Researcher: The target is a post-transcriptional regulator from the Terrabacteria group, possibly just one domain of it.

Target sequence: MDFEFSSKEELYQRVKPALRAKAMELKRLGYSHIKENDVWNYLIETKWCKAHDLMLSDIVNDILRANNEKIDMYLKEKLNGDRTQYFDKNLEIL

Starting antibody Fv: VH: QVQLQQSGPELVRPGASVKMSCKASGYTYTYLPSHWVKQRPGQALEWIGMIAMYDGEITLNQKFRGKATLNVDKSSNTAYMQLSSLTSEDSAVYYCARVNLFDAYWGQGTTLTVSS VL: DIQMTQSPASLSASVGETVTITCRASENIRNRLTWYQQKQGKSPQLLVYNAKGLGEGVPSRFSGSGSGTQFSLKINSLQPEDFGGYFCQHSRTPVYTFGGGTKLEVK

Here is the predicted structure of the unmutated complex.
Amino acid sequence: MDFEFSSKEELYQRVKPALRAKAMELKRLGYSHIKENDVWNYLIETKWCKAHDLMLSDIVNDILRANNEKIDMYLKEKLNGDRTQYFDKNLEIL
Amino acid sequence: QVQLQQSGPELVRPGASVKMSCKASGYTYTYLPSHWVKQRPGQALEWIGMIAMYDGEITLNQKFRGKATLNVDKSSNTAYMQLSSLTSEDSAVYYCARVNLFDAYWGQGTTLTVSS
Amino acid sequence: DIQMTQSPASLSASVGETVTITCRASENIRNRLTWYQQKQGKSPQLLVYNAKGLGEGVPSRFSGSGSGTQFSLKINSLQPEDFGGYFCQHSRTPVYTFGGGTKLEVK
């Protein structure tokens, strides 16, 4: 059945159990540094931002089926970018 | 939150090319696809296309094929658009935006003036 | 490509009035419609996503409605800062299109 959401917060709360389950899987498999919000941000930036038709079931499946190694790689790339940007900002201040 | 800084205004002659940039900064959503939008004075917004920052995938409005070329540099979080074979019809403000399901973050715009 | 027909093209109203702007899609876009506000000389700002979701910081006097091919933006009790341009845009297919815009002017 088609499902619409009216807000980002409404959607997050509806899929929070799936995010929790994914985070527990990640912790069990040695990715304890990857949290619920990291999974959410990964999917927004790499998949959902390009989506034209999303149903709740698609979103839940995307969360549960997300590739752990790809999420880990995404976070490593993001931390490297954040570190570089932070370093440049501090140098600019000096 | 993402902040977008676009390159400065351009004054160019017909037949030239111009390359403009859009640099993102911030913690969250800096890798959202970059969209490009044209707006002539007093006119409606016109979607040029988008390029996915994460994987480089491009979708282009057919009207701009051969006119606009989109590129990204993921390491600097910068999107680029090159406009070629410029005419007076290309004189406009060009916006970049990072867009997801819930939010859109817009640059300040780059004014392009094509003058003989 | 999906055509977006926006009406009216211009609208005059007074502070305190309620106005409605409409947008029609040439084919079913479900709820994949965004409303933007653009004040003169400024970049666009998101008002409504997915037809009905309010953007962050958007006043509750703005509301979106509709699905399929017919959509509306309603502005209750207009404020001086609400005058300017309004645009709809669909995101149902890989190529996006904007409506022609509505200029909301003070009467």

Modeller: Every structure and mutational effect here is a computed prediction, not a measurement.

Researcher: Numbering sequentially along each chain, I mark heavy and light residues H: and L: and leave the target's unprefixed. L:Pro94, in CDR-L3, rests against His52. Does L:Pro94His improve affinity?

Modeller: Yes, predicted affinity is better, and this variant becomes the reference. The histidine hydrogen-bonds to His52, which proline's side chain cannot do, and that probably helps.

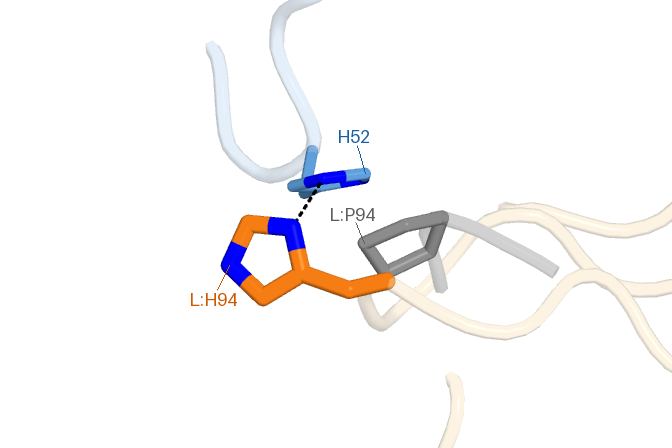
L:Pro94His beside His52, with the old side chain gray, the new one orange and target residues blue. The close-ups each come from a single predicted structure, whose polar contacts are dashed; the description keeps to bonds found in a majority of the models.

Researcher: Next come H:Tyr29Phe, H:Tyr31Phe, H:Phe102Trp and L:Arg30Asn together. In CDR-H1, H:Tyr29 grazes Lys78 and Gln85, while H:Tyr31 contacts Glu45, Tyr74 and Lys78. In CDR-H3, H:Phe102 sits against Phe5, Lys8, Leu11, Trp40 and Ile44. L:Arg30 forms salt bridges with Asp2 and Asp53. What happens to complex formation?

Modeller: It is predicted to be favoured, so all four join the reference. H:Phe29 lies against Gly81, Asp82 and Gln85, its backbone hydrogen-bonding to Asp82. H:Phe31 adds Glu77, and H:Trp102 keeps the same neighbours. The L:Arg30 bridges and the L:His94 hydrogen bond disappear. Better aromatic packing may outweigh those losses, but this variant cannot apportion credit.

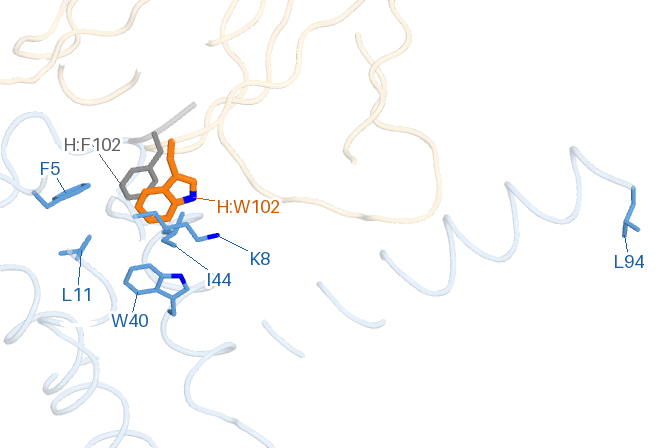
H:Phe102Trp among Phe5, Lys8, Leu11, Trp40 and Ile44.

Researcher: H:Thr28 brushes Asp82 and Gln85. Does H:Thr28Leu help, hurt or do neither?

Modeller: It is neutral in the prediction, so the reference stands. Leucine finds no lasting contact, suggesting this side chain contributes little.

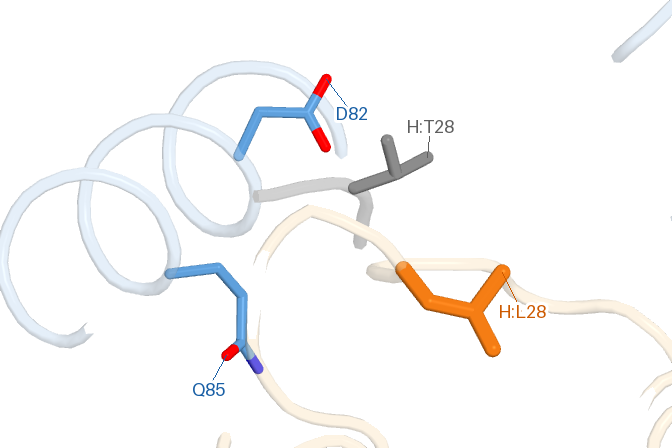
H:Thr28Leu near Asp82 and Gln85.

Researcher: H:Trp102 nestles against Phe5, Lys8, Leu11, Trp40 and Ile44. Can H:Trp102Arg out-bind the reference?

Modeller: No, it is predicted to fall far short, and no reliable binding arrangement emerges. This largely hydrophobic patch accommodates phenylalanine or tryptophan, but probably not a positive charge, especially beside Lys8.

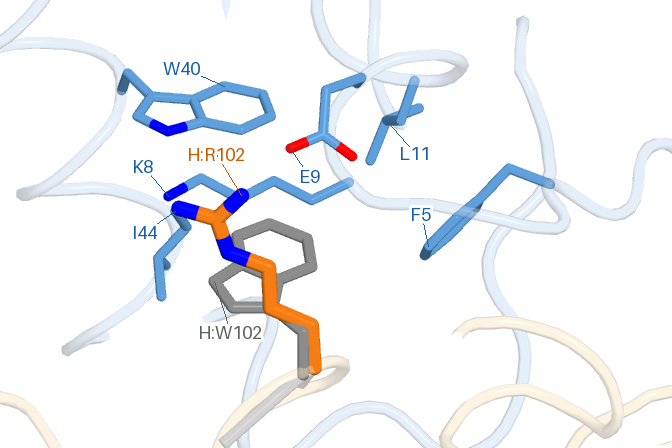
H:Trp102Arg, overlaid on the reference pose, with Phe5, Lys8, Leu11, Trp40 and Ile44.

Researcher: H:Gly26 makes a backbone hydrogen bond to Gln85, H:Phe31 contacts Glu45, Tyr74, Glu77 and Lys78, H:Pro33 meets Cys49, and H:Asn100 grazes Ile44 and Cys49. True or false: combining H:Gly26Asp, H:Phe31Trp, H:Pro33Val and H:Asn100Arg costs binding.

Modeller: True, a large loss is predicted. H:Trp31 and H:Val33 keep their packing partners and H:Arg100 leans on Ile44, but the backbone bonds to Gln85 and Glu45 vanish. Replacing glycine and proline may reshape CDR-H1, though no single mutation can be blamed.

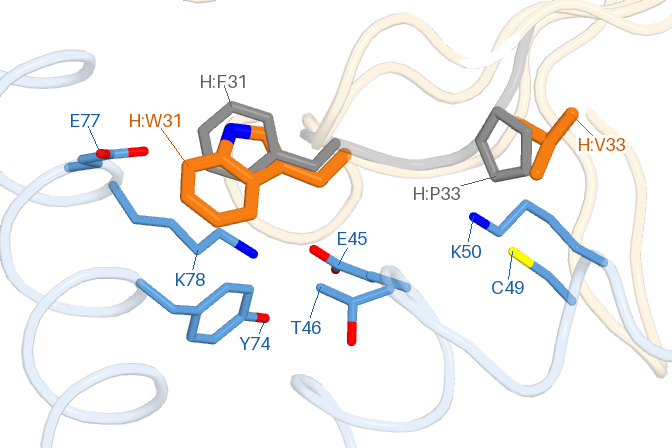
H:Phe31Trp and H:Pro33Val with Glu45, Cys49, Tyr74, Glu77 and Lys78.

Researcher: L:Asn30, in CDR-L1, only skims Asp53. L:Asn30Lys: keep or toss?

Modeller: Either, as predicted binding is about unchanged; asparagine stays. Lysine bridges to Asp53 and touches Asp2, but the ion pair may only repay the cost of shedding water.

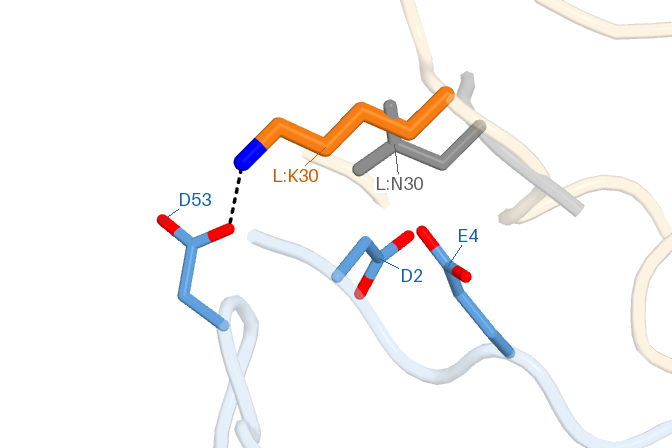
L:Asn30Lys near Asp2, Glu4 and Asp53.

Researcher: H:Leu32 lies against Glu45. Does H:Leu32Phe give better affinity?

Modeller: No, predicted affinity is far poorer. The ring reaches Cys49 as well as Glu45, but H:Trp102 loses Phe5 and light-chain contacts shift. The extra bulk may push the antibody out of position.

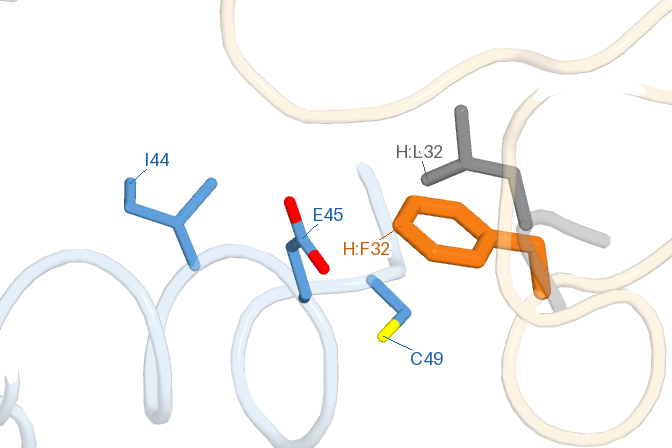
H:Leu32Phe with Ile44, Glu45 and Cys49, the reference overlaid on the variant's pose.

Researcher: H:Thr28 brushes Asp82 and Gln85, H:Leu32 meets Glu45, H:Glu57 pairs with Lys50, and framework L:Tyr49 hydrogen-bonds to the Lys8 backbone. How do H:Thr28Ile, H:Leu32Val, H:Glu57Phe and L:Tyr49Met together affect complex formation?

Modeller: It is predicted to be strongly disfavoured, with no trustworthy pose to inspect. Removing both a salt bridge and a hydrogen-bonding side chain is a plausible cause, but the effects cannot be separated.

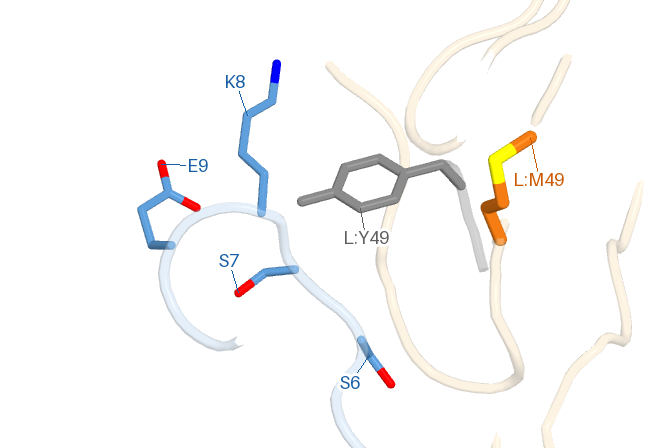
L:Tyr49Met near Ser6, Ser7, Lys8 and Glu9.

Researcher: H:Tyr54, in CDR-H2, rests on Thr46, Tyr74 and Glu77 and hydrogen-bonds to Glu77. How do you rate H:Tyr54Thr?

Modeller: It hurts predicted binding. Threonine holds no contact, and neighbouring H:Asp55 loses its bridge to Lys50. Despite having a hydroxyl, threonine seems too short to span these helical residues.

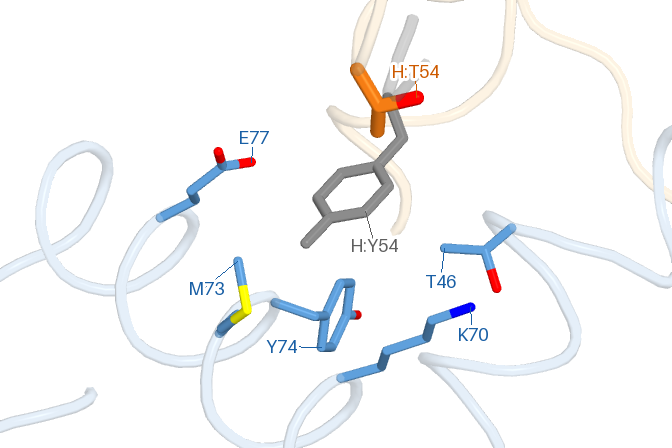
H:Tyr54Thr with Thr46, Tyr74 and Glu77.

Researcher: H:Phe29 covers Gly81, Asp82 and Gln85, and H:Phe31 covers Glu45, Tyr74, Glu77 and Lys78. H:Leu101 touches Trp48, Cys49 and Leu54, while H:Trp102 occupies the Trp40 patch. Can a variant with H:Phe29Ser, H:Phe31Tyr, H:Leu101Phe and H:Trp102Phe out-bind the reference?

Modeller: No, it falls far short in the prediction. H:Ser29 merely grazes Glu45, and H:Tyr31 loses Glu77 and its backbone bond to Glu45. H:Phe101 moves to Phe5, and H:Phe102 lets go of Trp40 and Ile44. Weaker packing across both loops is the likely cause.

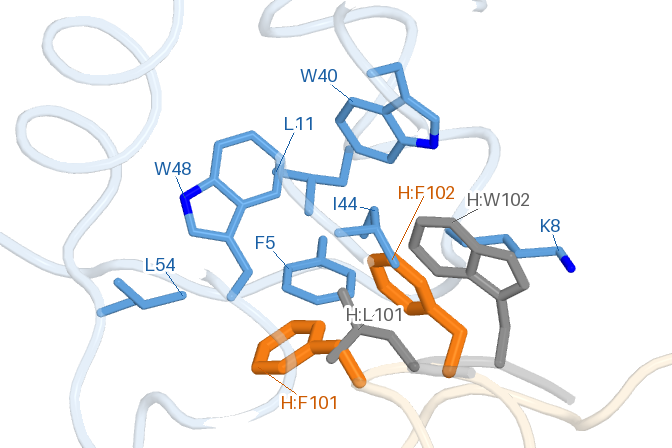
H:Trp102Phe and H:Leu101Phe with Phe5, Trp40, Ile44, Trp48 and Leu54.

Researcher: H:Phe31 has its backbone bond to Glu45 and packs against that residue, Tyr74, Glu77 and Lys78. True or false: H:Phe31Arg costs binding.

Modeller: True, and the predicted loss is large. Arginine keeps only the packing on Glu45 and forms no salt bridge, while H:Tyr54 loses Tyr74. Despite its glutamates, this site seems to want a ring against Tyr74 and the carbon chains of the charged residues.

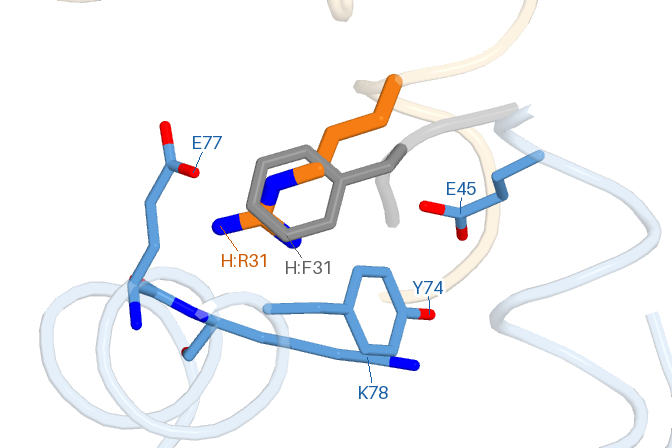
H:Phe31Arg with Glu45, Tyr74, Glu77 and Lys78.

Researcher: H:Tyr27 skims the helix from Asp82 to Asn90, H:Thr30 grazes Glu45, H:Tyr54 engages Thr46, Tyr74 and Glu77, and L:Tyr96 rests on His52. H:Tyr27Asn, H:Thr30Phe, H:Tyr54Gln and L:Tyr96Met together: keep or toss?

Modeller: Toss; predicted binding worsens sharply. H:Asn27 makes a backbone bond to Lys78, and H:Phe30 meets Lys78 and Gly81. However, H:Gln54 hardly reaches the target, L:Met96 disengages, and H:Asp55 again loses Lys50. Removing H:Tyr54 probably contributes, given the threonine result.

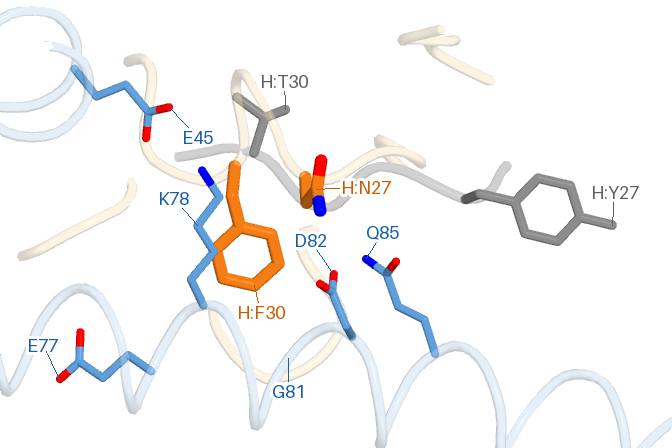
H:Tyr27Asn and H:Thr30Phe near Glu45, Lys78, Gly81 and Gln85, the reference overlaid on the variant's pose.

Researcher: L:Lys52, in CDR-L2, has no stable target contact. Does L:Lys52Tyr improve affinity?

Modeller: No, predicted affinity is about equal, so lysine stays. Tyrosine only brushes Ser6, and contacts gained elsewhere with Asp2 bring no net benefit. The position is probably too peripheral to matter much.

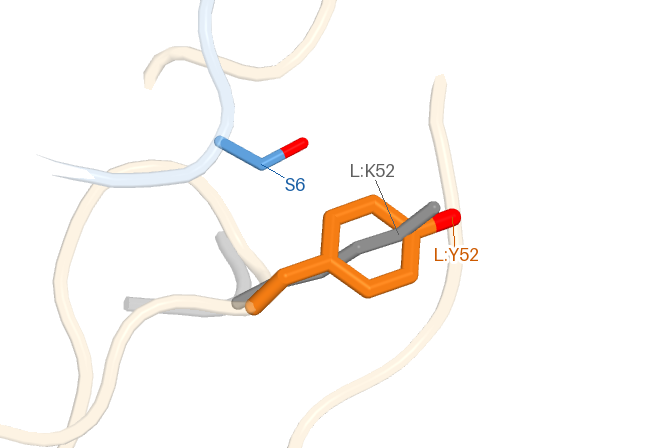
L:Lys52Tyr near Ser6.

Researcher: L:Arg92 forms a salt bridge with Asp53. What does L:Arg92Leu do to complex formation?

Modeller: It is predicted to leave it essentially unaffected, and the reference stands. Leucine just grazes Asp2, His52 and Asp53. As with L:Lys30, pairing with Asp53 appears to be worth little.

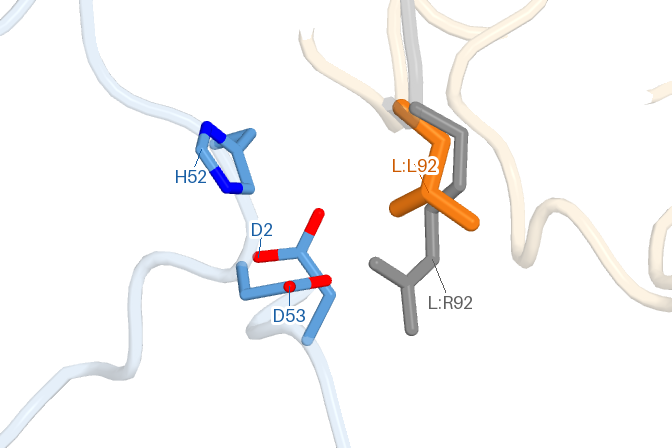
L:Arg92Leu with Asp2, His52 and Asp53.

Researcher: H:Tyr27 lightly touches Asp82, Gln85, Tyr86, Lys89 and Asn90. Is H:Tyr27Ser helpful, harmful or neutral?

Modeller: Neutral by prediction, and not carried forward. Serine retains only a glancing contact with Asp82, so the ring's loose contacts probably add little.

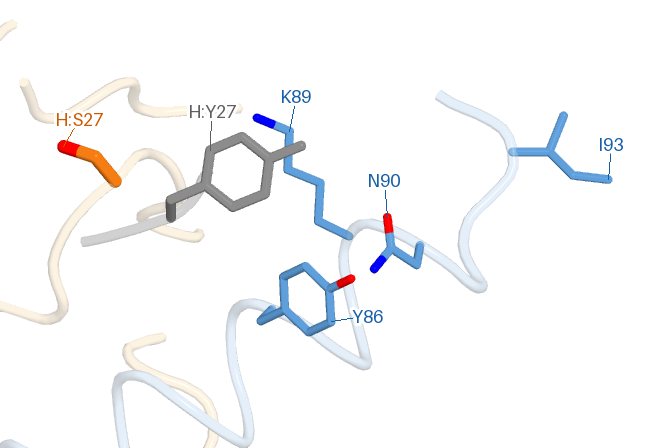
H:Tyr27Ser near Tyr86, Lys89, Asn90 and Ile93.

Researcher: H:Phe31 sits among Glu45, Tyr74, Glu77 and Lys78. Can H:Phe31Tyr alone out-bind the reference?

Modeller: No, it is predicted to fall short, though less severely than arginine. Tyrosine preserves the backbone bond and the contacts with Tyr74 and Lys78, but stops packing on Glu45 and Glu77. Its hydroxyl may unseat the ring, which suggests that H:Tyr31Phe contributed to the earlier joint gain.

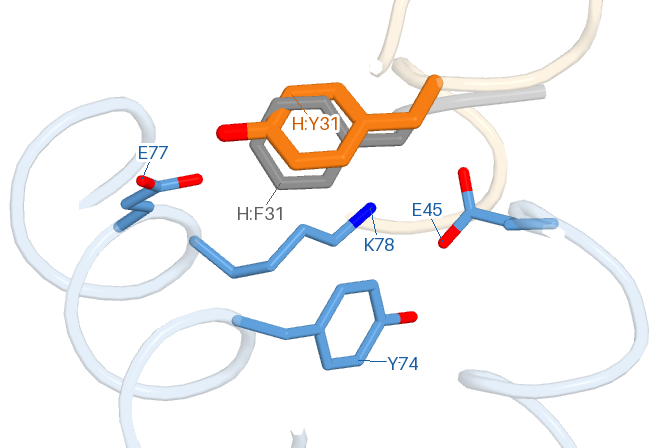
H:Phe31Tyr with Glu45, Tyr74, Glu77 and Lys78.

Researcher: L:Gly53, in CDR-L2, scarcely reaches Ser6. True or false: L:Gly53Gln costs binding.

Modeller: False; it gains predicted binding and becomes the reference. Glutamine settles against Ser7, plausibly adding contact where glycine has no side chain to offer. This comes despite H:Leu101 losing Leu54 and L:Arg32 losing its bond to the His52 backbone.

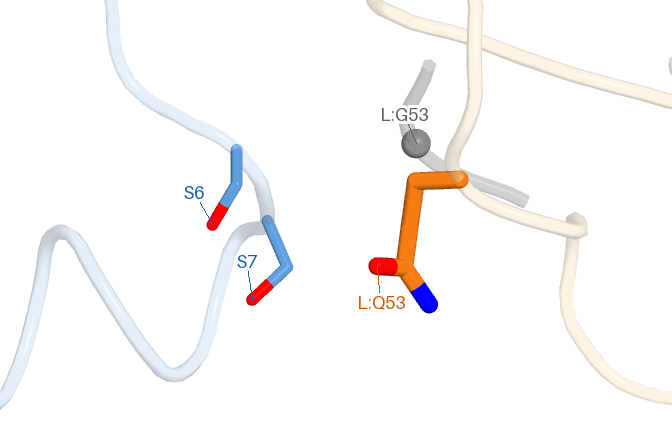
L:Gly53Gln beside Ser6 and Ser7.

Researcher: Which design is best overall, and what does this target want?

Modeller: The best carries H:Tyr29Phe, H:Tyr31Phe, H:Phe102Trp, L:Arg30Asn, L:Gly53Gln and L:Pro94His. It is predicted to bind far better than the start, with a confidently modelled interface.

Final sequence: VH: QVQLQQSGPELVRPGASVKMSCKASGYTFTFLPSHWVKQRPGQALEWIGMIAMYDGEITLNQKFRGKATLNVDKSSNTAYMQLSSLTSEDSAVYYCARVNLWDAYWGQGTTLTVSS VL: DIQMTQSPASLSASVGETVTITCRASENINNRLTWYQQKQGKSPQLLVYNAKQLGEGVPSRFSGSGSGTQFSLKINSLQPEDFGGYFCQHSRTHVYTFGGGTKLEVK

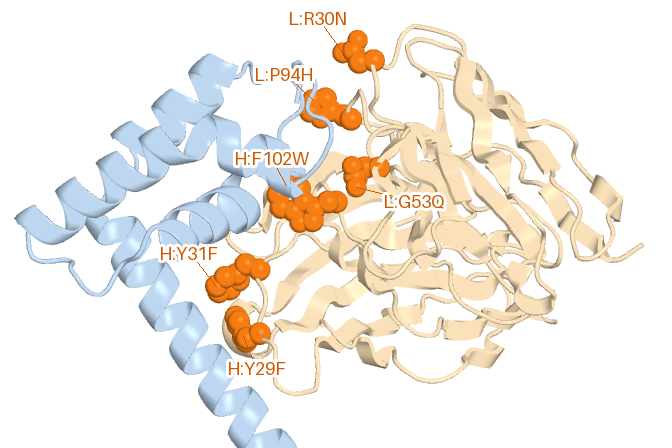
The final complex, with the target pale blue, the binder pale orange and side chains that differ from the start as orange spheres.

Modeller: The predictions favour aromatic anchors on the heavy chain: a large ring at H:102 against Phe5, Trp40 and Ile44, phenylalanine at H:31 against Glu45, Tyr74, Glu77 and Lys78, and tyrosine at H:54 reaching Glu77. H:Phe29 against Gly81, Asp82 and Gln85, and the H:Asp55 and H:Glu57 bridges to Lys50, also feature, though none is tested alone. On the light chain, the predictions favour polar residues, with histidine at L:94 facing His52 and glutamine at L:53 against Ser7.

H:27, H:28, L:30, L:52 and L:92 tolerate the single mutations tried, and salt bridges to Asp53 bring little predicted benefit. The predictions argue against arginine at H:31 or H:102, a hydroxyl on the H:31 ring, a short side chain at H:54, and aromatic bulk at H:32.